Target, a Methanohalophilus UDP-4-amino-4,6-dideoxy-N-acetyl-beta-L-altrosamine N-acetyltransferase: MEILGILKSNIKLDDFELINYLNLSTTEKEMVRTWRNLEDVRKWMYNDHIISKEEHSTFLDKLHIDCSNFYWLVRHIENGYLGVLSINKVDLKNKHAYFGTYANPESKILGKGYLLDKLAIKLAFNEINLHSLKLEVIEKNKGVIFLHKKVGFEIEGKLKEYVLKKGQWENVVVMGILNRK

Starting nanobody binder, numbered sequentially like the target: QVQLQESGGGLVQPGGSLRLSCAASGFTLPIDSFGWFRQAPGKEREFVAASFPIYDATNYADSVKGRFTISTDNAKNTVYLQMNSLNSGDTAVYYCAAITIDFLGGGRQKQLGYWGQGTQVTVSS

The predicted pose of the binder on its target:
């Protein structure tokens, strides 16, 4: 079983190709950096720093030897790029991880967030057989919390005043889903 | 203090071989992964090879597969890169890298990355 090999590879799921960040083209590298730097994406991240080309290049280099964090650019076979999906803090002994997503703001695909969540669950539960998947979301992002509930995540806790953003302490909600095969 | 020290670089003819070593010292946590990267003058740094001891797994850049072999000696905290069938495209400064994972409690973890200072490999006819 080569779970690490799967996590460092491109993956085909349904009508989507998950392009591992290790295999991004030059154009794709700049595209995902640009998306991450958009205000609509940054405002929901813990760190809303603008990521430079040099910082991004250093991050991509490190992914070659990272054994806990994995990133994919998600592309629909007919309808173009959907967004980004990550699996983070992977613990294969306890079979759990966290995940993150953000959508391509220019995509016309309906239900982008729902689709990204469903793909993350398929990857985590079907491809690498984790027992649970967790996420953290800023409490004010009520729409995303509702979306995660719709997909099957349940609230597991609240981290009070956990992050400082623009001079304001923000609560963070922890949500999880179990693999009940 | 934490250090990665590369050695074994030098001048070699095309078709020749070199073995690089990277000794890790001062680490208080197990090293979770080792890597080799290289940088030729005027080019961006590129990945060469990685070892993941916990998974008993390795990974290689396409340009070196079948010619280079990464290995580790856990007792010495040392990673090696055996480089065979060298060609001019392999000329670069080679850097060792390492990652440790520090668990902070509550399901959180922190990755710490380390780089060596590099060793020059020159392939010249």
């Amino acid at each position: 079983m080569e779970i690490l090999g799967i996590l460092k590879s491109n993956i085909k799921l349904d009508d989507f190709e998950l392009i591992n960040y290790l295999n991004l083209s030059t154009t794709e590298k700049e595209m995902v950096r640009t998306w991450r730097n958009l205000e609509d994406v940054r405002k929901w991240m813990y760190n809303d720093h603008i990521i430079s080309k040099e910082e991004h290049s250093t991050f991509l280099d490190k992914l070659h030897i990272d054994c806990s964090n994995f990133y994919w650019l998600v592309r629909h076979i007919e309808n173009g790029y959907l967004g980004v999906l990550s699996i983070n803090k992977v613990d294969l002994k306890n079979k759990h991880a966290y995940f993150g997503t953000y959508a391509n703001p220019e995509s016309k695909i309906l239900g982008k967030g729902y689709l990204l969540d469903k793909l993350a669950i398929k990857l985590a539960f079907n491809e690498i057989n984790l027992h649970s998947l967790k996420l953290e979301v800023i409490e004010k992002n009520k729409g995303v919390i509702f979306l995660h509930k719709k997909v099957g995540f349940e609230i597991e806790g609240k981290l009070k005043e956990y992050v400082l953003k623009k001079g304001q302490w923000e609560n963070v909600v922890v949500m999880g889903i179990l693999n009940r095969k | 203090q934490v250090q990665l020290q590369e050695s074994g670089g030098g001048l070699v003819q095309p078709g020749g071989s070199l073995r690089l070593s990277c000794a890790a010292s001062g680490f208080t946590l197990p090293i979770d992964s080792f890597g080799w990267f290289r940088q030729a003058p005027g080019k961006e740094r590129e990945f060469v090879a990685a070892s993941f001891p916990i998974y008993d797994a390795t990974n290689y850049a396409d340009s070196v597969k079948g010619r280079f072999t990464i290995s580790t000696d856990n007792a010495k905290n040392t990673v090696y890169l055996q480089m065979n069938s060298l060609n001019s495209g392999d000329t670069a400064v080679y850097y060792c890298a390492a990652i440790t994972i520090d668990f902070l409690g509550g399901g959180r973890q922190k990755q710490l990355g380390y780089w060596g200072q590099g060793t020059q490999v020159t392939v010249s006819s």

All structures and binding outcomes here are computed predictions, not measurements.

## Mutant 1: S33R

S33R in the binder's CDR1 likely makes a far poorer binder than the starting design. S33 hydrogen-bonds to the backbone of target I65, whereas the mutant cannot be placed reliably on the target. Arginine is probably too long for so close an approach.

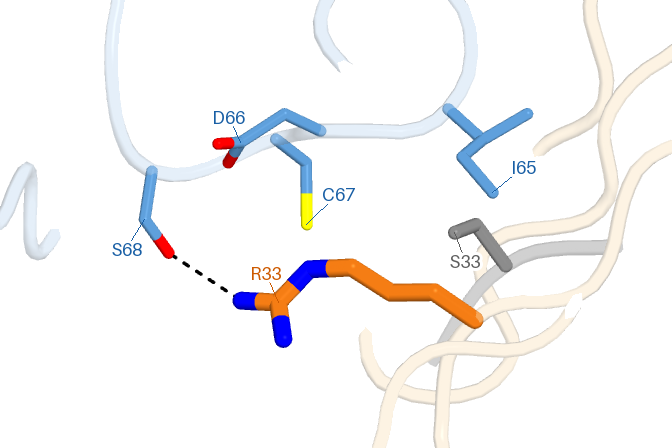
S33R beside target I65, D66, C67 and S68, with the old side chain gray, the new one orange and target residues blue. Only one of the repeated predictions is pictured each time, with dashes for its possible hydrogen bonds; some don't hold up in repeat predictions, and the text doesn't count them.

## Mutant 2: G113F

G113F in CDR3 is predicted to enhance recognition of the target. Glycine makes no lasting contact, but phenylalanine rests against target K62 and I65, plausibly burying their nonpolar carbons. Binder A50 gains contact with target I65 and binder I99 with target D66, while binder Q109 loses its hydrogen bond to target S68. This mutant becomes the working design.

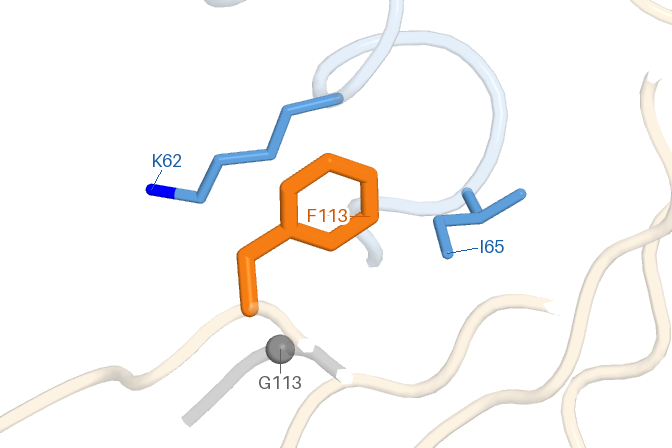
G113F with target K62 and I65.

## Mutant 3: S33A

S33A weakens predicted binding and is dropped. Alanine touches target I65 but lacks the hydroxyl that bonds to its backbone, a likely cause of the decline. Binder Q109 gains hydrogen bonds to target S68 and K89, but binder I99 loses target K62 and D66, and binder Q111 no longer bonds to target K62.

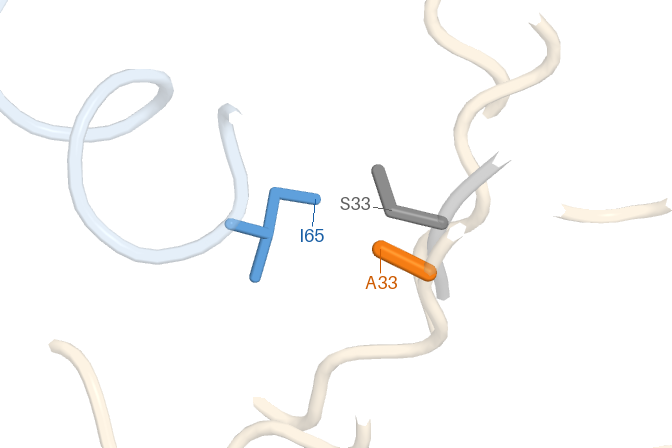
S33A with target I65.

## Mutant 4: G35W

Carrying G35W in CDR1, the binder is expected to be severely impaired relative to the working design. G35 only grazes target I65, and with tryptophan no dependable complex emerges. The indole ring probably takes space that the target helix needs, so glycine stays.

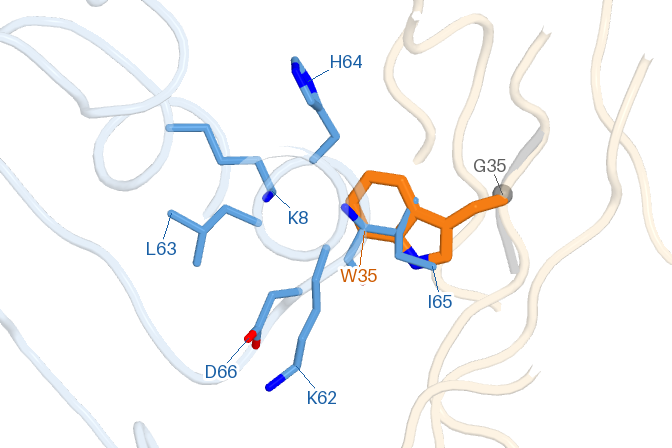
G35W laid onto the earlier design's pose, with target K8 and K62 through D66.

## Mutant 5: Y55L

Predicted binding after Y55L in CDR2 is stronger. Tyrosine lies against target L4, C67 and L92; leucine retains only C67, while binder F113 additionally reaches target T58. A smaller hydrophobic side chain may let the binder settle more favorably, despite touching less of this patch. The working design is now G113F+Y55L.

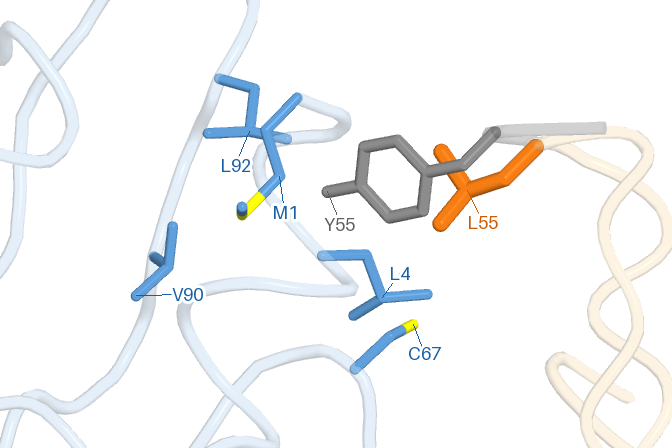
Y55L with target M1, L4, C67, V90 and L92.

## Mutant 6: F52I

F52I in CDR2 likely gives a much poorer binder than the working design. Phenylalanine spans target L4, K8, I65 and C67, but isoleucine reaches only C67, and binder L55 shifts from target C67 to L4. The shorter, β-branched side chain appears unable to fill this largely hydrophobic site. F52 stays.

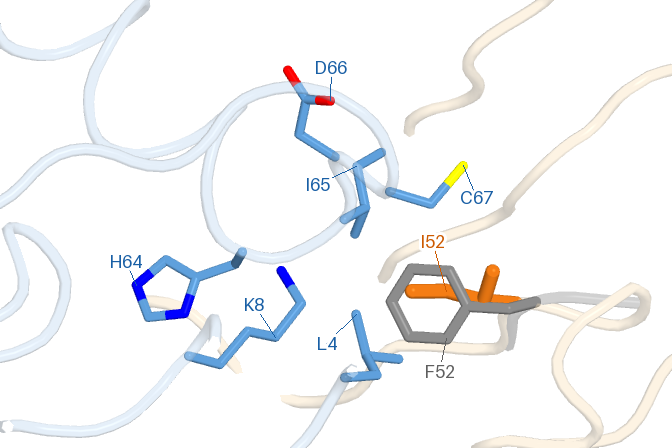
F52I with target L4, K8 and H64 through C67.

## Mutant 7: A98T

According to the model, A98T in CDR3 probably leaves recognition intact. Both residues merely brush target I65, so the added methyl and hydroxyl seem to find no useful partner. The substitution is not adopted.

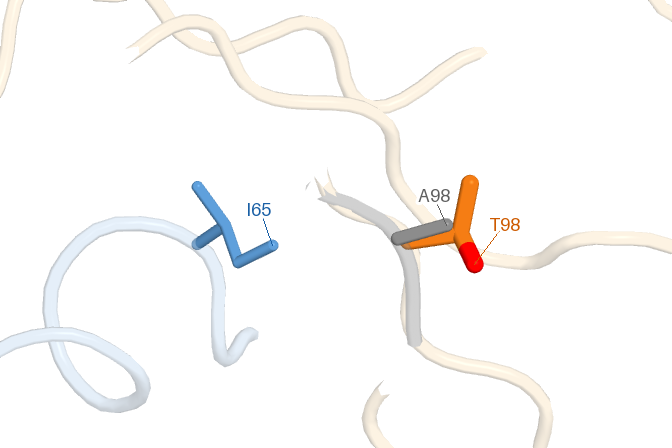
A98T with target I65.

## Mutant 8: F103K

F103K in CDR3 strengthens predicted binding. Neither residue contacts the target persistently, but the backbone of binder G107 gains a hydrogen bond to target K89. The benefit may be indirect, through the loop's conformation; the contacts at position 103 do not explain it. The working design becomes G113F+Y55L+F103K.

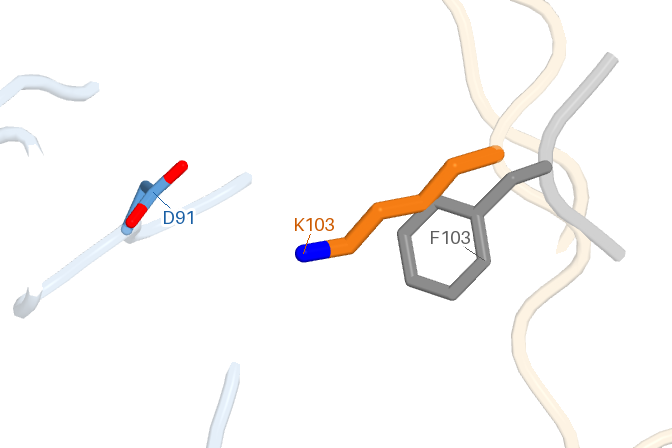
F103K with target D91.

## Mutant 9: L55N

With L55N, the binder is predicted to be impaired relative to the working design. Leucine's contact with target C67 gives way to glancing approaches to target M1 and L4, although binder S33 gains nonpolar contact with target I65. Asparagine is similar in size, so its polarity is the likely mismatch. L55 stays.

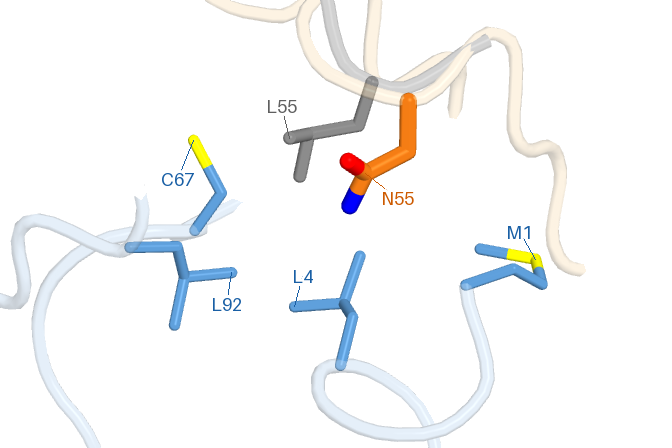
L55N with target M1, L4, C67 and L92.

## Mutant 10: D56T

Computed binding after D56T in CDR2 is about the same. Neither side chain engages the target consistently, which may be why removing the charge matters little. D56 is retained.

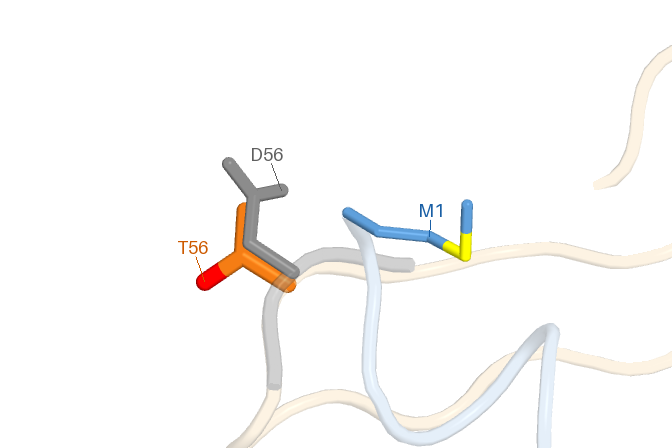
D56T with target M1.

## Mutant 11: I101Y

I101Y in CDR3 is likely on par with the working design and is not kept. Isoleucine skims target S68, whereas tyrosine hydrogen-bonds to it. Binder Q111 also gains packing against target K62, but binder G107 loses its bond to target K89, so gains and losses may cancel.

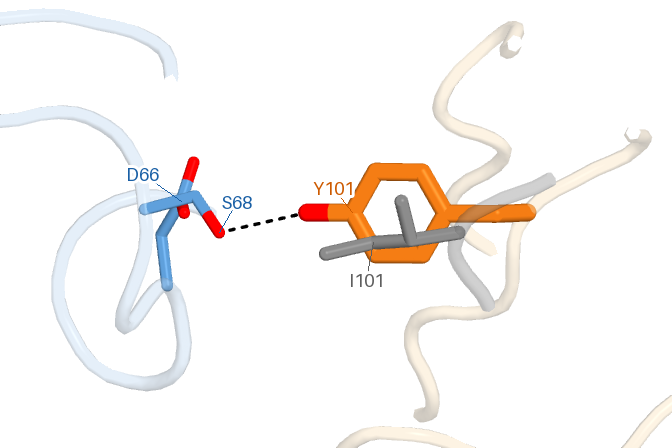
I101Y with target D66 and S68.

## Mutant 12: A97Y

In the model, A97Y at the base of CDR3 greatly impairs recognition and is discarded. Tyrosine presses against target I65, which alanine scarcely reaches. Binder L55 gains target L4 and L92, and binder N59 bonds to the backbone of target H64. However, framework F37 loses target D61 and H64, and the salt bridge from framework R45 to target D61 breaks. The ring apparently pushes the helix off the framework.

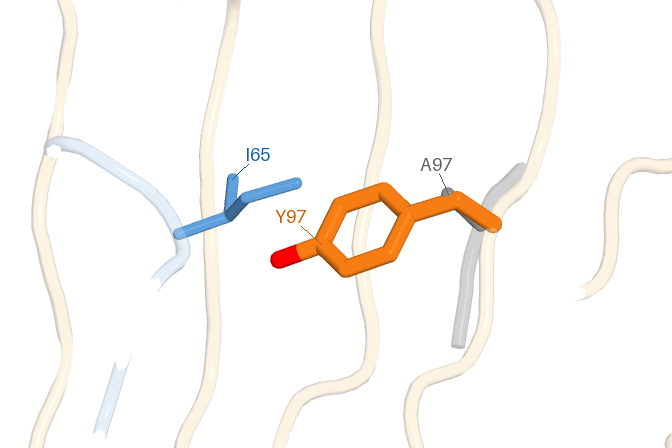
A97Y with target I65, the old binder laid onto the new pose.

## Mutant 13: I101V

I101V leaves predicted binding essentially unchanged and is not carried forward. Valine gives up isoleucine's faint contact with target S68. Together with I101Y, this suggests a tolerant, peripheral position.

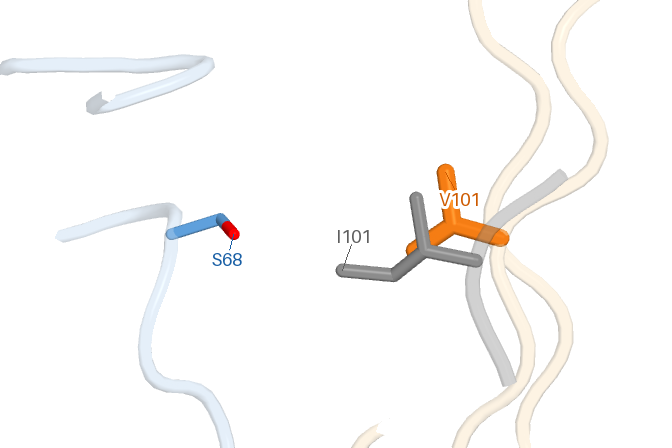
I101V with target S68.

## Mutant 14: A97F

Carrying A97F, the binder is expected to be far weaker than the working design, which stands. Like tyrosine, phenylalanine meets target I65 at the cost of the same F37 and R45 contacts, implicating ring bulk rather than the hydroxyl. New interactions, including a salt bridge from binder K103 to target D91, do not compensate.

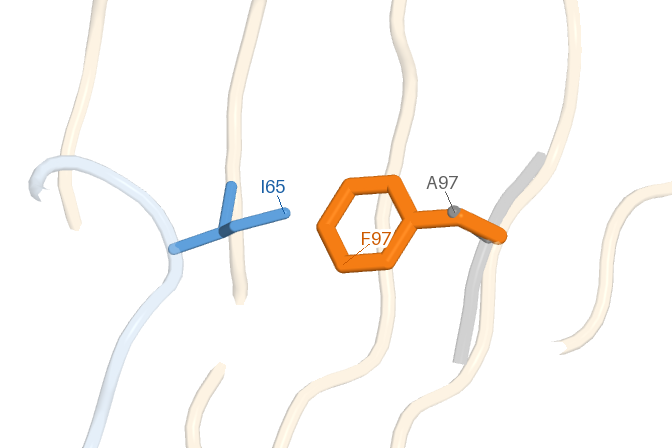
A97F with target I65, the old binder laid onto the new pose.

## Mutant 15: F52M

Modeled binding after F52M is about the same, and F52 is retained. Methionine loses target K8 and I65 but keeps L4 and C67. Its flexible chain reaches L4 where isoleucine does not, suggesting that reach matters more than aromaticity.

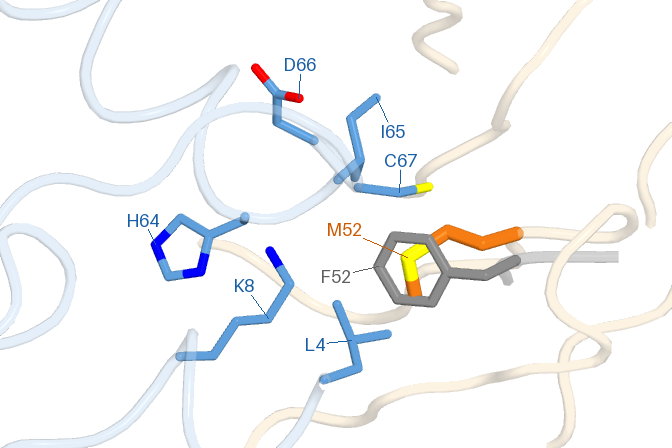
F52M with target L4, K8 and H64 through C67.

## Final design and target preferences

The best design, G113F+Y55L+F103K, is predicted to bind far better than the start: QVQLQESGGGLVQPGGSLRLSCAASGFTLPIDSFGWFRQAPGKEREFVAASFPILDATNYADSVKGRFTISTDNAKNTVYLQMNSLNSGDTAVYYCAAITIDKLGGGRQKQLFYWGQGTQVTVSS

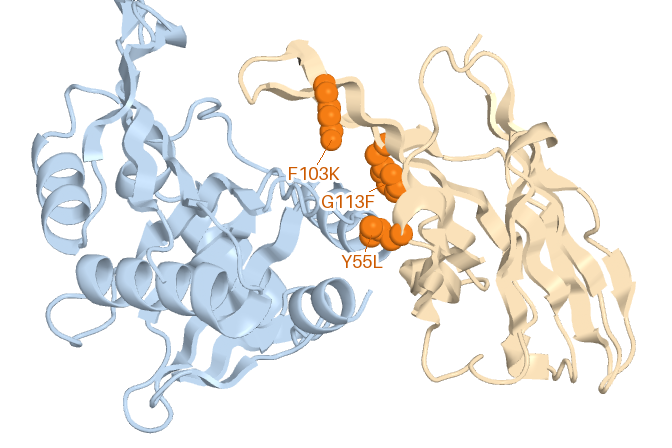
The final complex, with the target pale blue, the binder pale orange and side chains that differ from the start as orange spheres.

The predictions favor a binder that surrounds target I65 and its helix with nonpolar side chains, here F37, A50, F52, I99 and F113, the last also covering target T58 and K62. Binder F47 and W115 flank target H64 and D61, respectively. Beside target L4 and C67, position 52 favors phenylalanine or methionine, and position 55 favors leucine over tyrosine or asparagine.

The modeled polar anchors run from binder S33 to the target I65 backbone, binder R45 to target D61, binder Q111 to target K62 and D66, and the binder G107 backbone to target K89. Lysine is preferred to phenylalanine at binder position 103, while positions 56, 98 and 101 tolerate the substitutions tried.

The predictions disfavor losing the hydroxyl at binder position 33, β-branched isoleucine at 52 and, above all that lies close to target I65, bulky side chains at 33, 35 and 97.